# Side-chain swaps in an antibody Fv modelled against a DUF3168 protein

## The starting design and its footprint

The starting design is an antibody Fv of 222 residues, modelled against a bacterial DUF3168 domain-containing protein, possibly a single domain of it. All structures and binding changes described here are computational predictions, and none has been checked by measurement.

Target sequence: MEEWENTLKEIFNEIDDYLEDMYGGLYPLHPSRSSRGATANKSYDGLFDVGASFSAGYGSQYGRGWIFDIHIATLTQVSSDIRDKIYDDAVRILQALLSEHYPDRNIRVEKDGSVFKIFGDLKILYKKPD

Starting design: VH: QVQLQQSGPGLVKPSGTLSLTCAVSGAPIKRSSPLSWVRQSPGRGLEWIGGILTIGLSDYSPSLKSRVTMSVDQPKNQFSLHLTSVTAADTAVYYCARRVYNILYWGQGTLVTVSS VL: DIQLTQSPSSLSVSVGDRVTITCRASQAIYKNLAWYQQKPGKAPKLLLYAKNNLASGVPSRFSGSGSGTDFTLTISSLQPEDFATYYCQHSDDAVFFGGGTKVEIK

A model of the two together, with the target as the first chain:
């Protein structure tokens, strides 16, 4: 649990840095959002909040996994074309970093309906600490 | 302050390989930092060649994709361009750049002449 | 691919003149347009980003405007140091440049 969560957070921080560099100037920040770098947690500042949440997989062709999510902290309407492009870039990076951290595992990122899902050989990664 | 310092030979023979290196000072190259090469010639103006991330993901201009590779040497804080099978049409000033918020921050440029 | 067409390709002007340079994109773009100034032997220098935001240290006589496919760089009163070539740039996953506009002394 802790090792997987730490690895995911490291990966999401890399993705966040990329998205902030590439897209962070496109939209004004939500008024309640701190400037990039103003907090210790990248998910709380700048334009992007990159994360994932567990899914039991009901109704999914891929079963259990983690739903990859990017929140764009702006009041401006973000077009579907730009949103799709942001996700495509982020998924490319996510897959590359997962393969780098877990080269011996079959971990995939695929579109599942309207969301992207991280799934595959994940069970061993959920070690419980003593 | 981040600075870009270019190095590499200014003369390349036809059919040869153009190779340039860009050293970054003032900050380490982050794993997901977008790094780019651009060239400029009198007949073609400014032309984006491609970009690369330290993690190995790259995007190349479609017109150059078959002849271009880029690499990052993160321990040396450097990134490189290789353009193969050069002709006189590849004579240009080559710039390395880092990309932030859709903005390029440029090195000083290197004139590369393709000539016998 | 997006093409950026700048016009005019060159201007012959005097100090104090109002200068207008246009950049036309082959497809509609959203605010991702930058303008650069380049003097001989030097790398391009950023003037404007996201169509109308001045880069640090750029004089207020430079301004940008436009929407959709048509964008404009304006120099309200040309100064001697403004004789240069100007480029527009759009980028998304790739980077596209205009052909340049050379601003010369009359």

Binder residues carry the prefix H: (heavy chain) or L: (light chain), while unprefixed residues belong to the target. Numbering is sequential along each chain.

The heavy chain lies across two helical stretches of the target. In CDR-H1, H:Ser32 hydrogen-bonds to Glu14, H:Arg31 forms a salt bridge with Glu100, and H:Pro34 rests on Tyr18, Asp21 and Met22. In CDR-H2, H:Leu53, H:Ile55 and H:Leu57 gather around Ile93, and H:Asp59 pairs with Arg92. In CDR-H3, H:Arg99 touches Met22 and H:Tyr101 shares a backbone hydrogen bond with Asp21. The light chain reaches Leu26, Tyr27 and Lys85.

Each trial is compared with the parent sequence, the best design up to that point.

## CDR-H2, CDR-H3 and CDR-L1

Trial 1 combines H:Ser58Asp with H:Arg99Ser, and the modelled interface deteriorates. In the parent, H:Ser58 grazes Arg92 and H:Arg99 lies against Met22. The variant has no reliable placement on the target. Serine may offer too little nonpolar surface for the methionine, but the two swaps cannot be separated.

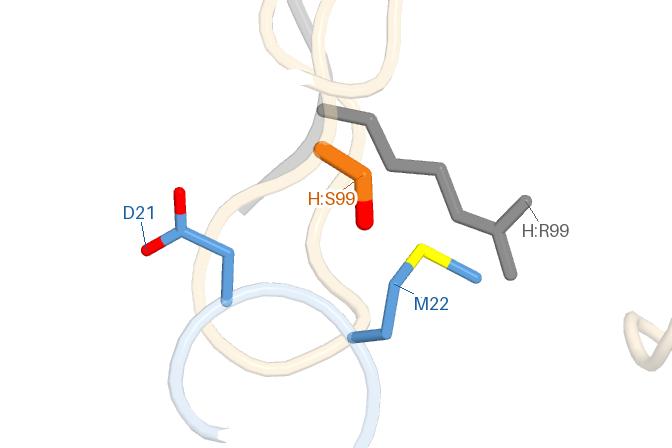
H:Arg99Ser near Asp21 and Met22, with the old side chain in gray, the new one in orange and target residues in blue. These views use one predicted model apiece and draw its polar contacts as dashes; some don't hold up in repeat predictions, and the text doesn't count them.

Trial 2 pairs H:Arg99Val with L:Lys31Arg and is predicted to stabilize the complex. Valine keeps the contact with Met22, plausibly suiting that nonpolar side chain without bringing a charge next to it. L:Lys31 only brushes Leu26, and its replacement finds no lasting partner. The contacts point toward the valine, although neither swap is tested alone. Both enter the parent sequence.

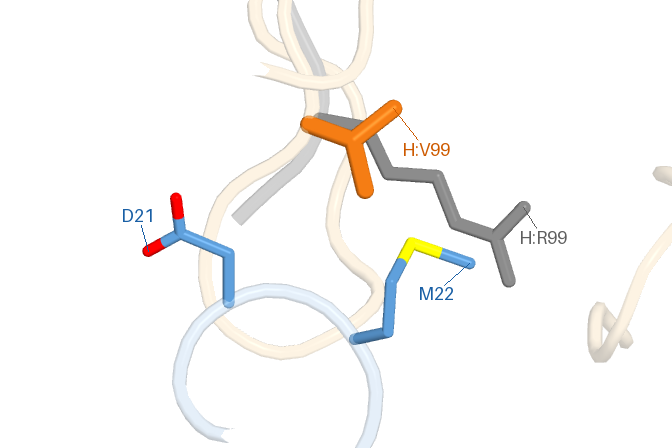
H:Arg99Val beside Asp21 and Met22.

## CDR-H1 and its neighbouring loops

Trial 3 makes the single swap H:Ser32His, and predicted affinity is lower. The small serine hydrogen-bonds to both the side chain and backbone of Glu14, whereas histidine leans on Asp17 and Tyr18. The binder shifts, gaining a salt bridge from H:Arg31 to Glu14 and new CDR-H3 contacts, but H:Leu53 and H:Leu57 leave Ile93. The lost hydrogen bonds and nonpolar packing probably outweigh the gains.

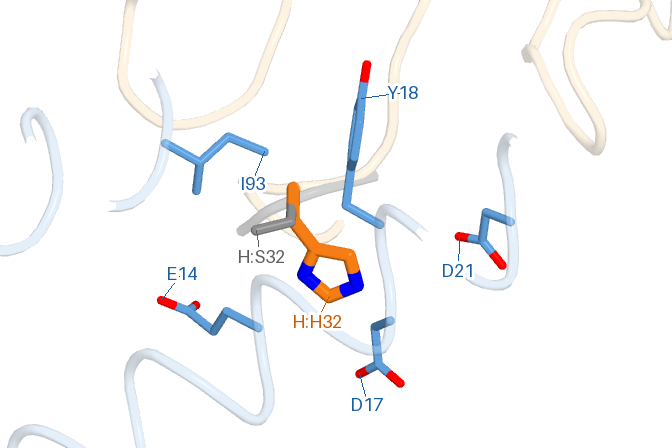
H:Ser32His with Glu14, Asp17 and Tyr18.

With H:Leu53Val, H:Tyr101Trp and L:Asn32Lys in trial 4, the modelled interface deteriorates. The shorter valine still meets Tyr18 but no longer reaches Ile93. Tryptophan keeps the backbone bond to Asp21 and adds a hydrogen bond to the Glu20 backbone, while giving up Arg36. The lysine loses the asparagine's faint contact with Leu26. The binder also moves, and H:Ser32 loses hydrogen bonds to Glu14, so no single cause stands out.

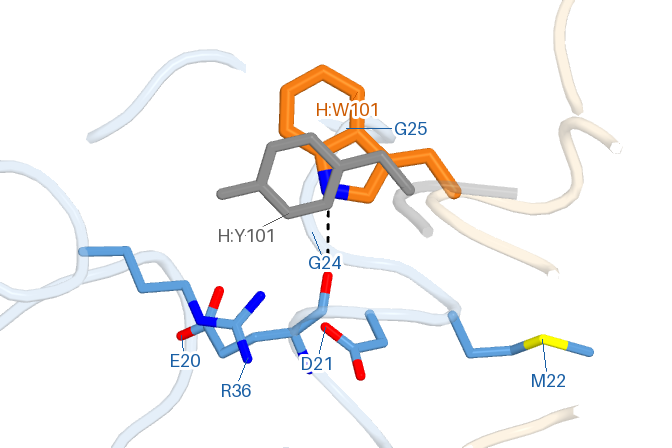
H:Tyr101Trp among Glu20, Asp21, Gly24 and Arg36.

Trial 5 joins H:Ser32His to L:Asp92Asn and is predicted to destabilize the complex severely. No dependable binding arrangement emerges. The parent's serine bonds to Glu14, and L:Asp92 forms a salt bridge with Lys85 that neutral asparagine cannot make. Because the histidine alone costs less, removing this charge probably adds to the damage.

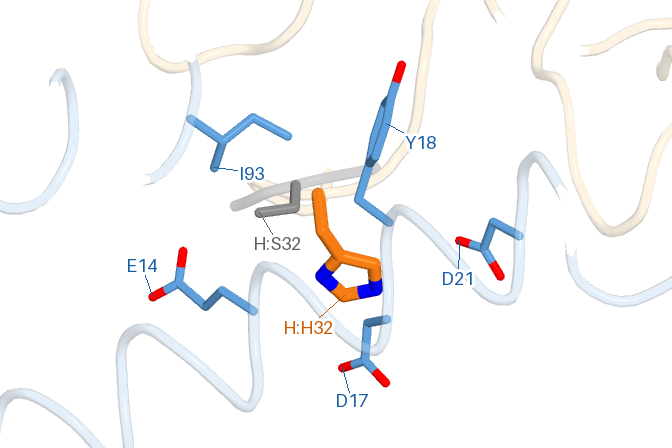
H:Ser32His near Glu14, Asp17 and Tyr18.

In trial 6, H:Arg31Lys leaves predicted affinity essentially unchanged. Lysine preserves the salt bridge with Glu100, though not the arginine's contact with Glu14. A long, positive side chain appears sufficient here. The parent keeps its arginine.

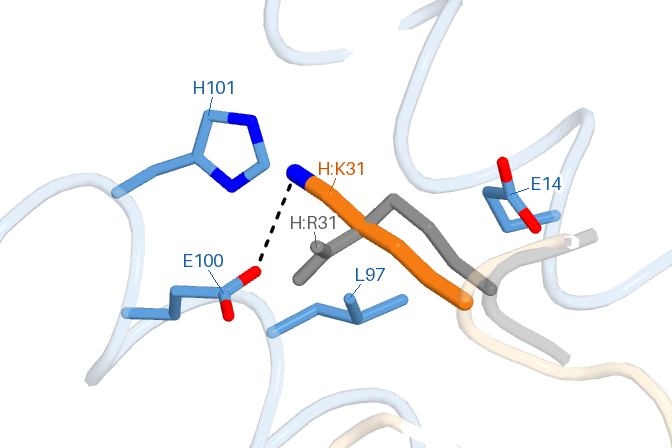
H:Arg31Lys with Glu14 and Glu100.

Trial 7 introduces H:Ser32Tyr, and predicted affinity is much lower. The model cannot settle on a position for the binder. Tyrosine is larger than histidine and may be unable either to reproduce the serine's close bonds to Glu14 or to fit beside the helix.

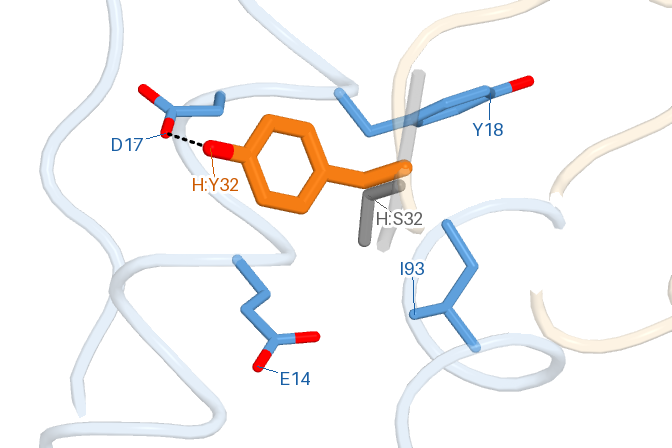
H:Ser32Tyr near Glu14, Asp17 and Tyr18.

Trial 8 couples H:Ser32His with H:Asn102Gly, and the modelled interface holds about level. Histidine trades the serine's hydrogen bonds to Glu14 for one to Asp17, while touching Glu14 and Tyr18. Glycine retains the asparagine's backbone bond to Asp21, and H:Arg31 gains a salt bridge with Glu14. Comparison with trial 3 suggests that glycine offsets the cost of histidine, perhaps by giving CDR-H3 room to adjust. The parent sequence stays the same.

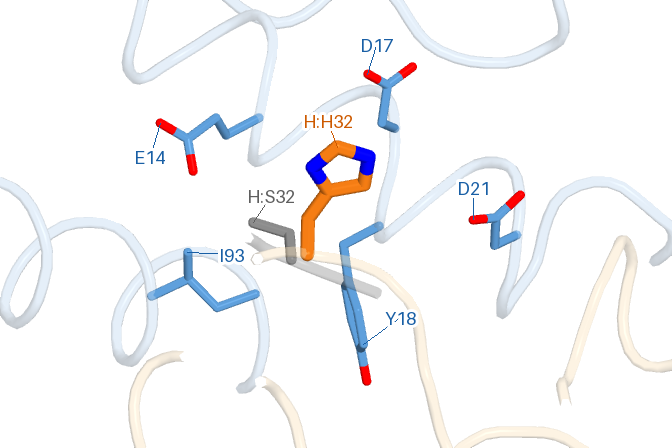
H:Ser32His alongside Glu14, Asp17 and Tyr18.

## CDR-H2 and CDR-H3 across the two helices

After H:Leu57Glu, H:Tyr101Arg and H:Asn102Phe in trial 9, the modelled interface deteriorates sharply. The binder's placement becomes uncertain. In the parent, H:Leu57 covers Arg92, Ile93 and Ala96, H:Tyr101 lies against Gly24 and Arg36, and both CDR-H3 residues bond to the Asp21 backbone. A charge on the nonpolar patch, an arginine near Arg36 or added bulk at H:102 could each contribute.

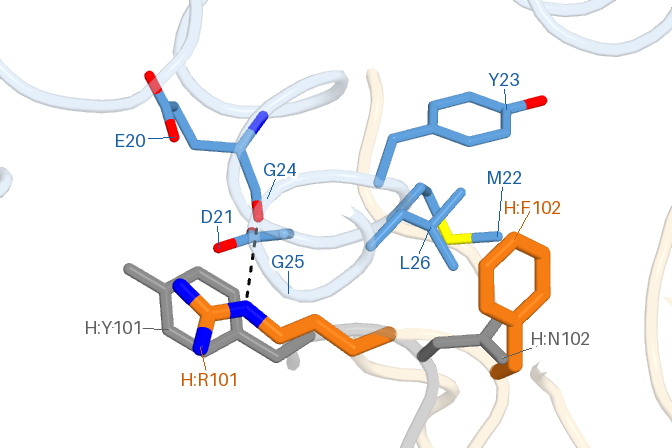
H:Tyr101Arg and H:Asn102Phe along the target stretch from Glu20 to Leu26.

Trial 10, carrying H:Arg31Lys and H:Leu57Ala, is predicted to destabilize the complex strongly. It yields no trustworthy model of the bound state. The lysine alone maintains the Glu100 salt bridge at no evident cost, so suspicion falls on alanine, which is probably too short to cover Arg92, Ile93 and Ala96 as leucine does.

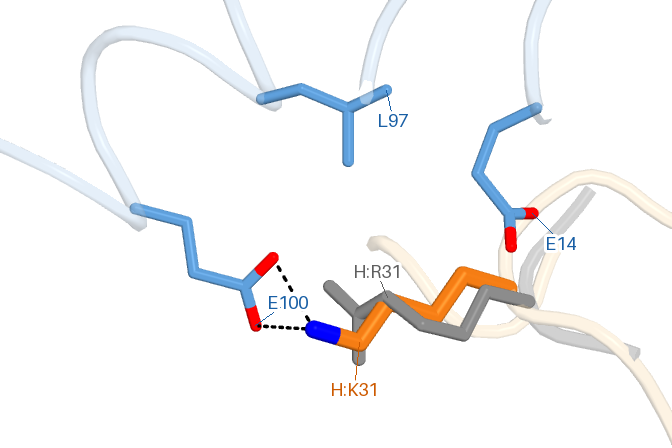
H:Arg31Lys near Glu14, Leu97 and Glu100.

Predicted affinity is far lower in trial 11, which brings together H:Leu53Phe, H:Tyr101Phe and L:Arg31Asn. The new contacts cannot be read with any certainty. Phenylalanine may crowd the space H:Leu53 fills between Tyr18 and Ile93, and H:101 loses its hydroxyl from a side chain that touches Gly24 and Arg36. L:Arg31 has no consistent partner to lose. The individual effects remain unresolved.

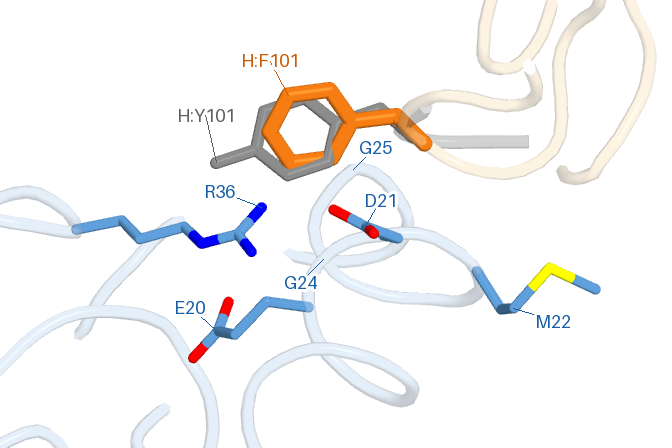
H:Tyr101Phe near Asp21, Gly24 and Arg36.

Trial 12 tests H:Leu57Asp alone, and the modelled interface deteriorates greatly, leaving no well-defined complex. Although Arg92 is nearby, a short, charged side chain is a poor substitute for leucine against Ile93 and Ala96. Together with the glutamate and alanine variants, this suggests that the position needs nonpolar bulk.

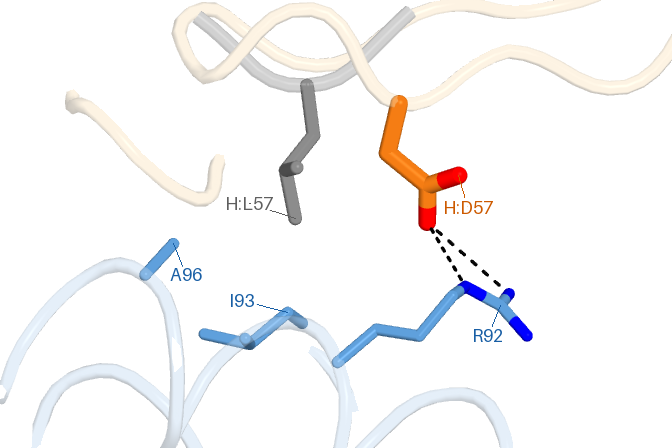
H:Leu57Asp beside Arg92, Ile93 and Ala96.

## CDR-L3 and the surrounding loops

Trial 13 makes the swap L:Asp93Gly, and predicted affinity is much higher. This aspartate pairs with Lys85 in the starting design, but in the current parent it merely skims Asp89, a like charge. Glycine sits lightly against Met22 and Tyr23. Meanwhile H:Asn102 gains contact with Tyr23 and hydrogen bonds to the backbones of Met22 and Gly24, although H:Ser32 loses a backbone bond to Glu14. Removing the acidic side chain may relieve repulsion and let CDR-H3 seat more closely. The swap is carried forward.

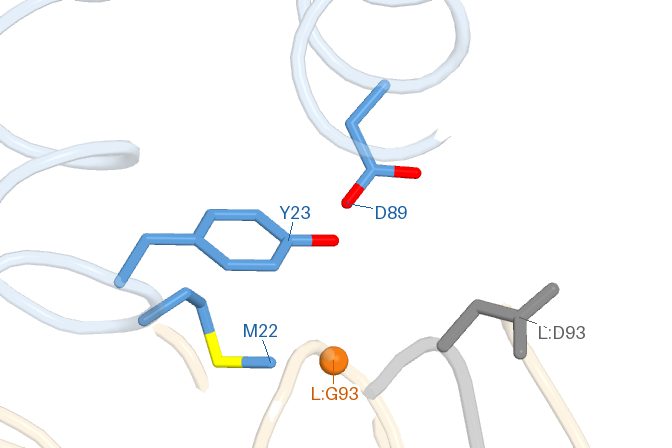
L:Asp93Gly with Met22, Tyr23 and Asp89.

In trial 14, H:Ser32His, H:Ser33Trp and H:Asn102Gly are made together, and the modelled interface improves. Histidine moves the contact from Glu14 to Asp17 and Tyr18, and H:Arg31 gains a salt bridge with Glu14. Tryptophan just reaches Asp21, where serine had no regular contact. Glycine keeps the Asp21 backbone bond but drops the asparagine's contacts from Met22 to Gly25, and H:Val99 leaves Met22. These exchanges do not clearly explain the gain. Since the parent differs from that of trial 8, tryptophan cannot be credited alone. All three swaps join the parent sequence.

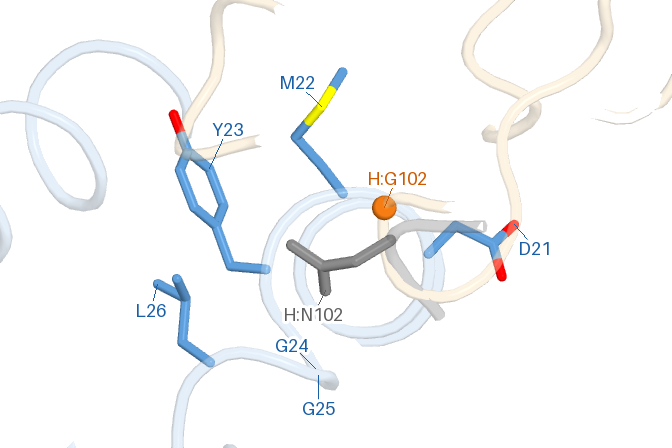
H:Asn102Gly beside the target stretch from Asp21 to Leu26.

Trial 15 combines L:Arg31Ser with L:Asp92Glu and is predicted to leave the complex about as stable. Serine exchanges the arginine's contact with Pro28 for one with Tyr27 and a hydrogen bond to the Gly25 backbone. Glutamate still touches Ile82 and pairs with Lys85, suggesting that charge matters more than length there. Neither swap is retained.

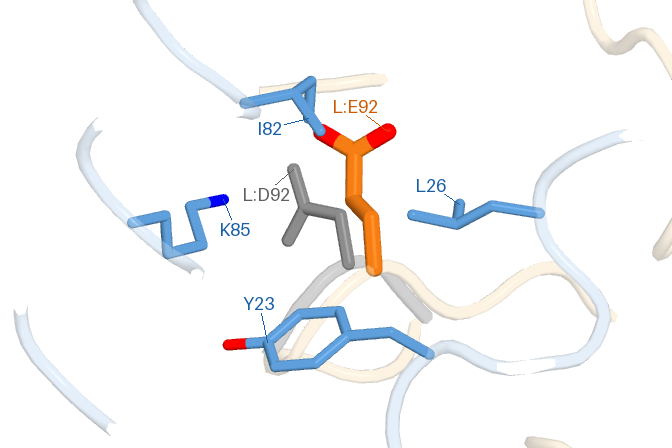
L:Asp92Glu with Ile82 and Lys85.

With H:Asp59Lys in trial 16, predicted affinity shows little change. Aspartate pairs with Arg92 but lies close to the negative Asp89, whereas lysine forms its salt bridge with Asp89. Either charge can apparently find a partner on this mixed surface, and the parent keeps aspartate.

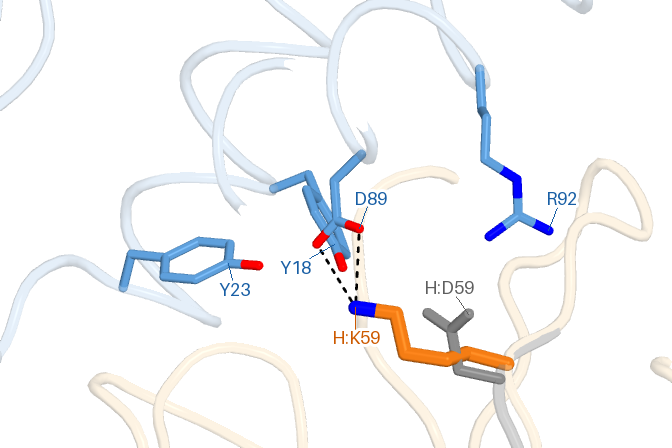
H:Asp59Lys near Asp89 and Arg92.

## The resulting complex

The best design overall comes from trial 14. It carries H:Ser32His, H:Ser33Trp, H:Arg99Val, H:Asn102Gly, L:Lys31Arg and L:Asp93Gly. Its interface is modelled with confidence, and its predicted affinity is much higher than that of the starting design.

Final design: VH: QVQLQQSGPGLVKPSGTLSLTCAVSGAPIKRHWPLSWVRQSPGRGLEWIGGILTIGLSDYSPSLKSRVTMSVDQPKNQFSLHLTSVTAADTAVYYCARVVYGILYWGQGTLVTVSS VL: DIQLTQSPSSLSVSVGDRVTITCRASQAIYRNLAWYQQKPGKAPKLLLYAKNNLASGVPSRFSGSGSGTDFTLTISSLQPEDFATYYCQHSDGAVFFGGGTKVEIK

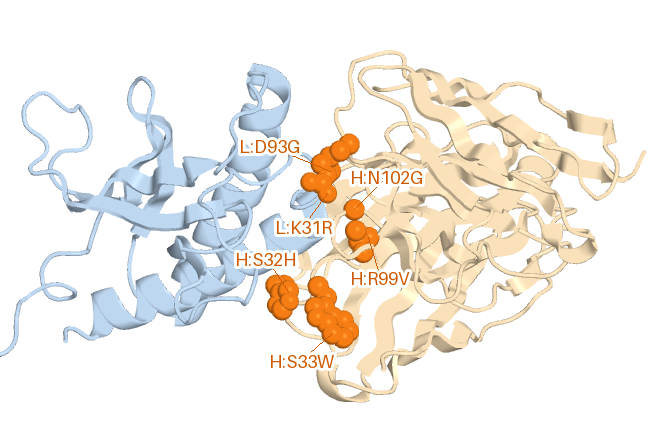
The whole final complex, with the target in pale blue, the binder in pale orange and side chains that differ from the start as orange spheres.

## What the target wants from a binder

The predictions favor nonpolar coverage of Tyr18 and Ile93 by H:Pro34, H:Leu53, H:Ile55 and H:Leu57. The evidence is clearest for leucine at H:57. Leucine at H:53 and tyrosine at H:101 also seem worth keeping, although their replacements appear only in combinations. CDR-H3 holds Asp21 through the backbones of H:101 and H:102.

Around this core, the predictions favor a positive residue at H:31 for Glu100 and an acidic one at L:92 for Lys85, while H:59 accepts either charge. They favor glycine over aspartate at L:93 and, less certainly, valine at H:99. At H:32, serine fits against Glu14, and histidine is favored only in company with H:Trp33 and H:Gly102.

The changes to avoid, by these predictions, are a small or acidic side chain at H:57, tyrosine or an unaccompanied histidine at H:32, and probably any loss of the negative charge facing Lys85.